The target is peptide deformylase from the Bacteroidota/Chlorobiota group.

Target sequence: MVLPIYTYGQSVLREPAPPLDPDAPGFDREAFSALVDDMIDTMHEANGIGLAAPQIGKLLRVFVIDLSPYAEDIAEEHGGETPEWATRPLALINPVIGPVEEARSESFEEGCLSIPDLREEVVRPDMITLRFLNREFEPIEMIASGMLARVVQHELDHLDGVLFVDHISALRKRMIKRRLKRMASGDVEAEYPIQAPA

Starting nanobody, numbered sequentially along the chain: QVQLVETGGGSVQAGDSLTLSCAASERIINFYEIGWYRQVPGKEREPVAALSLRDGTANYADSVEGRFTISRDNAKNTMYLRMSSLKPEDTAVYYCAAAITYRKQFRKTYWGQGTQVTVSS

Folding the sequences together gives this model.
Amino acid sequence: MVLPIYTYGQSVLREPAPPLDPDAPGFDREAFSALVDDMIDTMHEANGIGLAAPQIGKLLRVFVIDLSPYAEDIAEEHGGETPEWATRPLALINPVIGPVEEARSESFEEGCLSIPDLREEVVRPDMITLRFLNREFEPIEMIASGMLARVVQHELDHLDGVLFVDHISALRKRMIKRRLKRMASGDVEAEYPIQAPA
Amino acid sequence: QVQLVETGGGSVQAGDSLTLSCAASERIINFYEIGWYRQVPGKEREPVAALSLRDGTANYADSVEGRFTISRDNAKNTMYLRMSSLKPEDTAVYYCAAAITYRKQFRKTYWGQGTQVTVSS
Repeated sequence: MVLPIYTYGQSVLREPAPPLDPDAPGFDREAFSALVDDMIDTMHEANGIGLAAPQIGKLLRVFVIDLSPYAEDIAEEHGGETPEWATRPLALINPVIGPVEEARSESFEEGCLSIPDLREEVVRPDMITLRFLNREFEPIEMIASGMLARVVQHELDHLDGVLFVDHISALRKRMIKRRLKRMASGDVEAEYPIQAPA
Repeated sequence: QVQLVETGGGSVQAGDSLTLSCAASERIINFYEIGWYRQVPGKEREPVAALSLRDGTANYADSVEGRFTISRDNAKNTMYLRMSSLKPEDTAVYYCAAAITYRKQFRKTYWGQGTQVTVSS
């Protein structure tokens, strides 16, 4: 099911998401799996490669990504074989990242499905340590680099109530301030279903 | 790590032709779009020419249309800007650029270091 994406100004985008406990009494694994499917459907409808649960109004420590449209390019960087994580959509539950000594700063233009039609240069490390539970709740540990590192850091920020516009220069923040204020007042449109602030 | 290196800049007279080259460290067909930009000191970098690698469509700034041609040689991993009927107003540092886009959320643009073009009256 495609769900509406909450846009800039919605309070849920600024709240930290608590960790999931799949062993807690009353945790419904079937309902959670359906939510992951809805997040993937929503991400695909919006033509995105990442979506975090706060963006669909849920304070849960989970996001989804799909790098499979770029599998050929990724395989080229990995000795000609597509890594498992680039073959299909992936859910990352309770993700944790950390530094890598060899990491270098890299700039990408970032956009966000919750902030339509805005792109800004964001500097982030090009390599990270990454630990998470997959949708079967199995622990995964790896070094992420390249586009995987970029998208994971972007989506993990959402779980901490951080948006990509928090990382841009003070000059750029001033230049887009009016645009963001209008968006926060509900003056926002997208070609996918959205839930704008009232 | 994509690296782009421009060559072919220099000083010429108004009316002359000049061809800029940009060698890429990766296959050019891996990019969504390639282009040339220019910058005059004190001004922002402005687009000059762009070539979509999805459909082969080229677009030019109004000021250079009919005089400049963007092209590529996939075998040499090189893009070109052929500049004819040069004017003093074309004096600038010229940069090649290549971009990869990732759906609506991410874009990585790689830039060359630039090459100076000076056109005298």

All structures and outcomes here are predictions, computed for the binding interface rather than measured.

The first mutant combines Y102I, Q105Y and K108M in CDR3 and is computed to be strongly unfavorable. In the starting template, the nanobody's Gln105 hydrogen-bonds to the target's Glu155 and the backbone of Ile49 and Gly50, while its Tyr102 lies against the target's Tyr70, Phe108 and Met147. A bulky tyrosine probably cannot reproduce the glutamine's bonds, but the mutant cannot be placed reliably and the cause stays open.

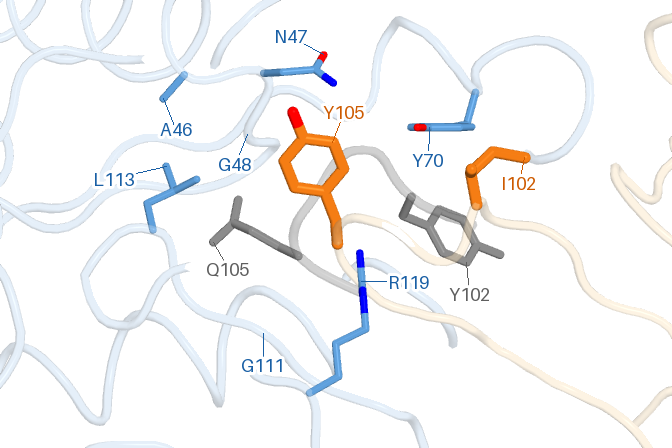
Q105Y and Y102I overlaid on the template's pose near target Asn47, Tyr70 and Gly111, with old side chains gray, new ones orange and target residues blue. Only one of the repeated predictions is pictured each time, with dashes for its possible hydrogen bonds; the description keeps to bonds found in a majority of the models.

N30Y with F106N underperforms badly in silico, again without a dependable pose. Asn30 in CDR1 only grazes the target, whereas the nanobody's Phe106 fills a pocket lined by target Ile49, Glu110, Met147, Arg150, Val151 and His154. A small amide would likely leave that greasy space underfilled.

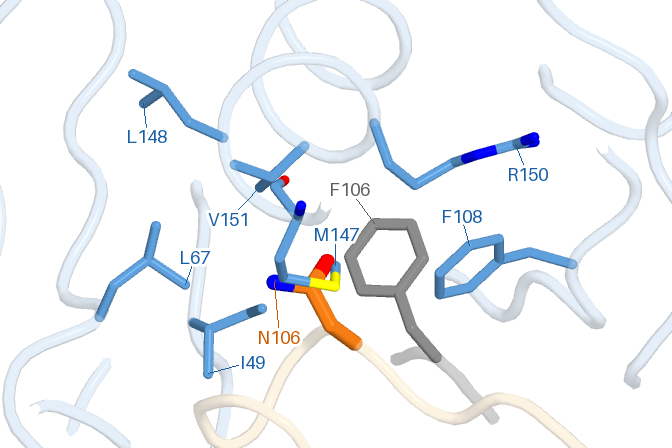
F106N overlaid on the template's pose, among target Ile49, Met147 and Val151.

Together, A99T, K104R and R107W are expected to help, and this mutant becomes the template. Arg104 keeps the lysine's contacts with target Asn47 and Leu113, and now reaches Tyr192, the Ala46 backbone and Glu191, where it forms a salt bridge. Trp107 retains the backbone hydrogen bond to target Glu109 and spreads its ring across Glu110, Gly111 and Arg119. Thr99 makes no lasting contact, so the gain plausibly comes from one or both of the others.

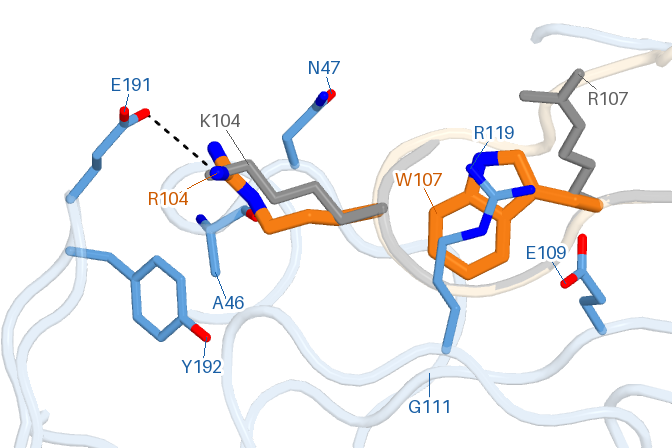
K104R and R107W with target Glu109, Arg119, Glu191 and Tyr192.

The combination of T101V, R103M and R104Q is computed to be neutral, and the template stays. Val101, like the threonine, only brushes target Tyr70. Met103 covers the same Asn47-to-Pro69 surface as the arginine, suggesting that a long chain matters more there than charge. Gln104 gives up the Glu191 salt bridge and the nanobody's Gln105 loses its bond to Glu155, though added packing along the loop may compensate.

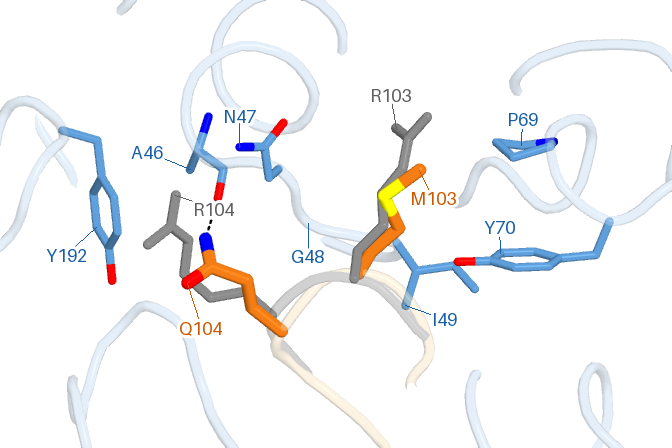
R103M and R104Q beside target Asn47, Ile49 and Tyr70.

Pairing R104L with F106I is expected to hurt severely. Leu104 keeps only target Asn47, and the short, branched Ile106 no longer reaches Ile49, Val151 or His154 in the pocket. Since the previous mutant tolerated losing Arg104, I suspect the missing ring more.

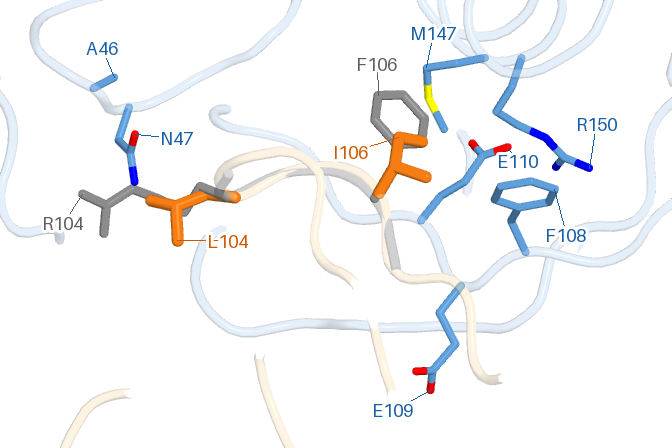
F106I and R104L with target Asn47, Met147 and Arg150.

R103N plus K108L underperforms in silico. Asn103 hydrogen-bonds to target Tyr70 but is too short to cover Asn47 and Pro69. Leu108 still meets target Phe108, but cannot make the lysine's salt bridge to Glu106 or its hydrogen bond to the Ser107 backbone. The nanobody's Tyr102 also loses packing, so the cost may be shared.

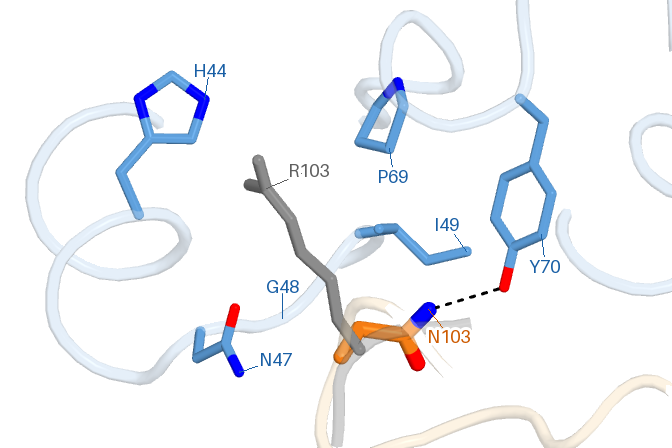
R103N near target Gly48, Ile49 and Tyr70.

A mutant carrying N30Q, F106K and K108G is computed to be highly unfavorable, and its placement is too uncertain to read contacts. It would put a charge into the largely hydrophobic pocket, next to target Arg150, and remove the side chain that pairs with Glu106. Either could be costly.

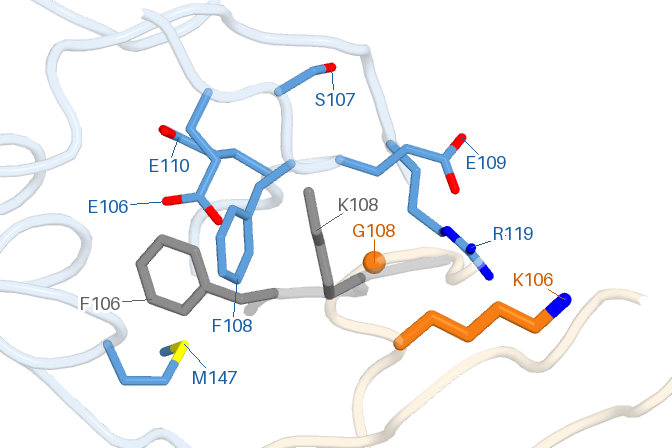
F106K and K108G overlaid on the template's pose, near target Glu106, Phe108 and Met147.

With T101K and F106H, the nanobody underperforms by a wide margin in silico and has no trustworthy pose. Histidine keeps a ring at 106, but a smaller, more polar one, probably ill suited to target Ile49 and Val151. Lys101 replaces a residue with little contact, and its share is unknown.

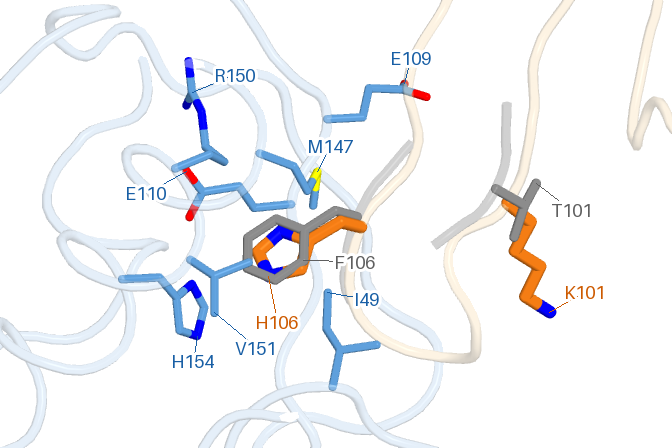
F106H and T101K with target Ile49, Met147, Val151 and His154.

Y102H and R103Y are expected to hurt greatly, and no clear binding mode emerges. Histidine would offer less hydrophobic surface to target Tyr70, Phe108 and Met147, while a rigid tyrosine may not follow the arginine's path past Asn47 and Pro69.

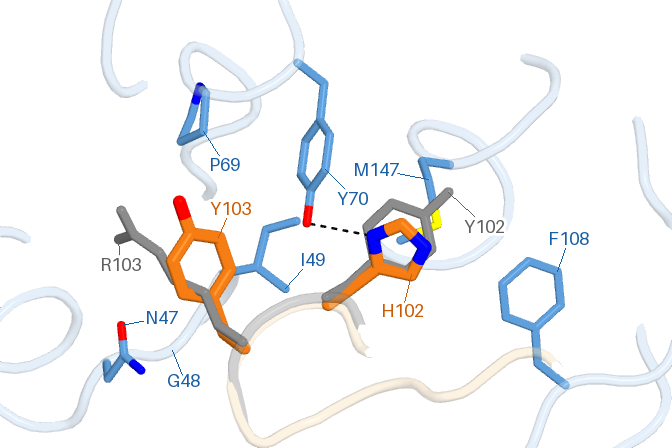
R103Y and Y102H near target Asn47, Pro69, Tyr70 and Phe108.

In CDR1, N30K with Y32E outperforms the template in silico and replaces it. Where Asn30 merely skimmed target Asp73, Lys30 reaches into an acidic helical patch and forms salt bridges with Asp73 and Glu76. Glu32 has no persistent target contact, making the lysine the likelier contributor, although the two are not tested apart.

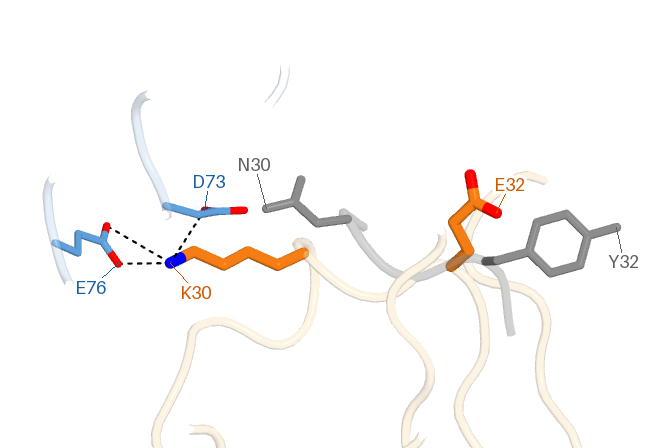
N30K and Y32E with target Asp73 and Glu76.

T101H together with R103S is computed to be unfavorable. His101 remains marginal beside target Tyr70. Ser103 keeps the backbone hydrogen bond to that residue but trades the arginine's broad packing for contact with Gly48 alone, again suggesting that length matters. The bond from the nanobody's Gln105 to Glu155 goes too, and a new salt bridge from its Glu32 to target Arg119 is not enough to compensate.

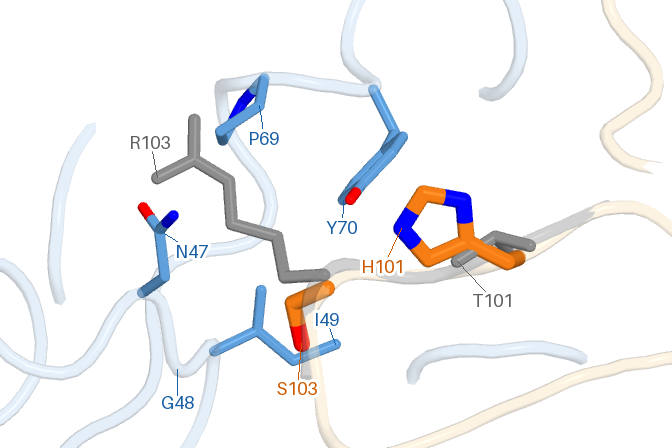
R103S and T101H beside target Gly48, Pro69 and Tyr70.

The triple mutant Y102A, F106L and K108R falls far short, underperforming in silico. Ala102 loses target Phe108, and Leu106 loses Glu110, Met147, Val151 and His154. Arg108 preserves the Glu106 salt bridge, though not the bond to Ser107, so removal of the aromatic rings looks the more probable cause.

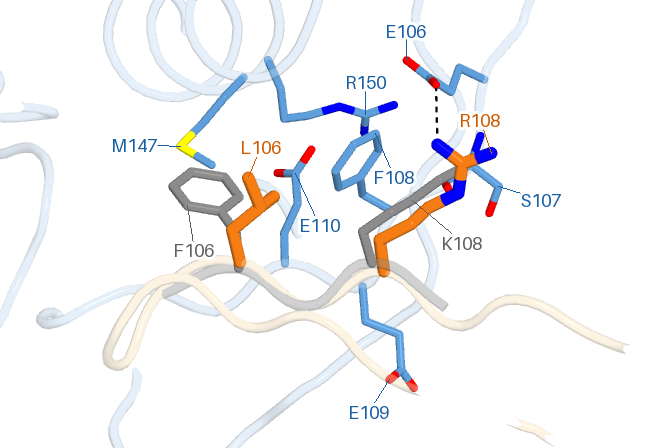
F106L and K108R with target Glu106, Phe108, Met147 and Arg150.

Combining R103L, R104L and W107I is expected to hurt substantially. Leu103 loses target Ile49 and Pro69, Leu104 loses Leu113, Glu191 and Tyr192, and Ile107 gives up packing with Glu109 and Glu110. Backbone bonds to Tyr70 and Glu109 survive, so these shorter, branched side chains seem to hold the loop in place while covering too little surface.

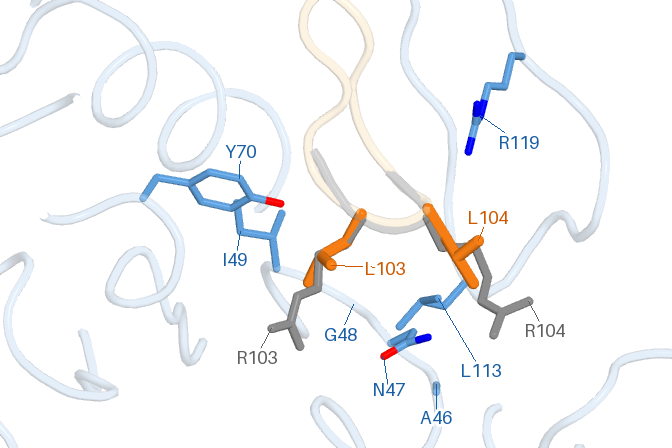
R104L and R103L near target Asn47, Tyr70 and Leu113.

Reverting K30N while adding Y102W is computed to be unfavorable. Asn30 forfeits the salt bridges to target Asp73 and Glu76, while Trp102 meets the same residues as the tyrosine. This fits a useful role for Lys30, though the larger ring may carry a cost of its own.

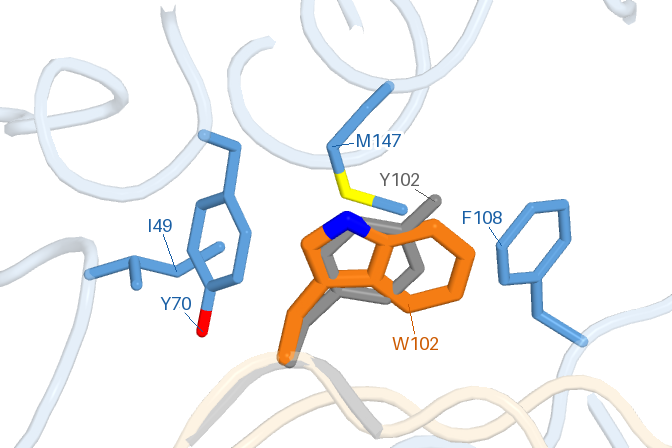
Y102W against target Tyr70, Phe108 and Met147.

Y102F with W107D underperforms sharply in silico. Phe102 keeps the tyrosine's packing partners, which points toward position 107. There the aspartate gains a salt bridge to target Arg119, but gives up the indole's broad surface and sets a negative charge beside Glu109.

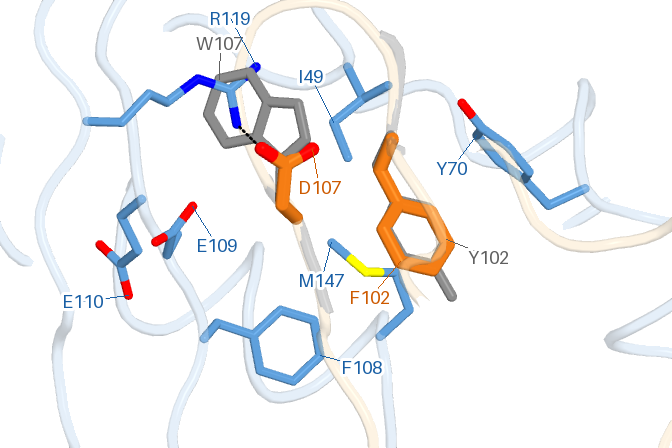
W107D and Y102F with target Tyr70, Glu109 and Arg119.

Y102G and W107F are computed to be very unfavorable. Gly102 all but abandons target Tyr70, Phe108 and Met147, and may loosen the loop, as the nanobody's Lys108 also loses its Glu106 salt bridge. Phe107 retains Glu109 and Arg119 but not Glu110, apparently the milder change.

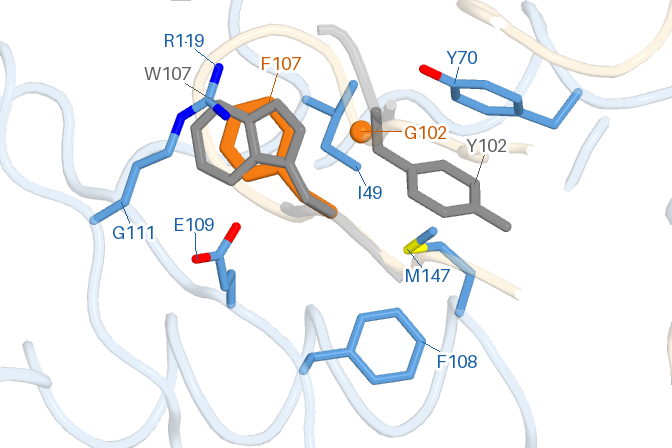
W107F and Y102G with target Tyr70, Glu109, Arg119 and Met147.

The best design overall carries N30K, Y32E, A99T, K104R and R107W. It outperforms the starting nanobody in silico, with moderate confidence in the predicted interface.

Final sequence: QVQLVETGGGSVQAGDSLTLSCAASERIIKFEEIGWYRQVPGKEREPVAALSLRDGTANYADSVEGRFTISRDNAKNTMYLRMSSLKPEDTAVYYCAATITYRRQFWKTYWGQGTQVTVSS

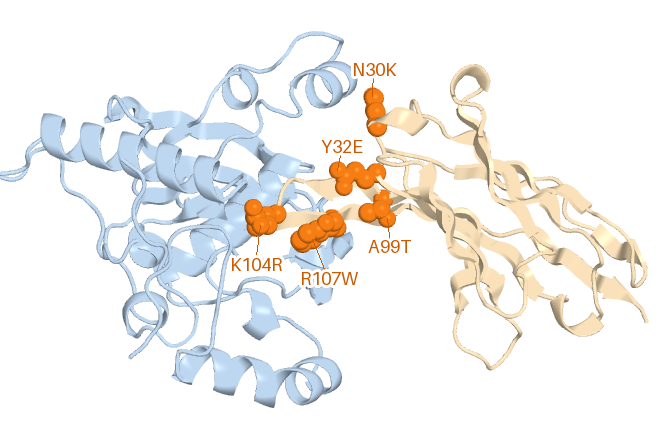
The whole final complex, target pale blue and nanobody pale orange, with side chains that differ from the start as orange spheres.

For this target, the predictions favor an interface carried by CDR3 positions 102 to 108, bearing in mind that every mutation was tested alongside others. They favor phenylalanine at 106 for the pocket around target Ile49, Met147 and Val151, since every mutant replacing it fares far worse. They also favor a large aromatic such as tyrosine at 102, a long unbranched chain at 103, glutamine at 105 for the target's backbone, and tryptophan at 107. Basic side chains suit the acidic edges: the nanobody's Lys30 for target Asp73 and Glu76, its Lys108 for Glu106, and its Arg104 for Glu191, though that last pairing appears dispensable. The changes to avoid are smaller or polar residues at 106, very small ones at 102, short ones at 103, leucine at 104, and an acid at 107 beside the target's Glu109.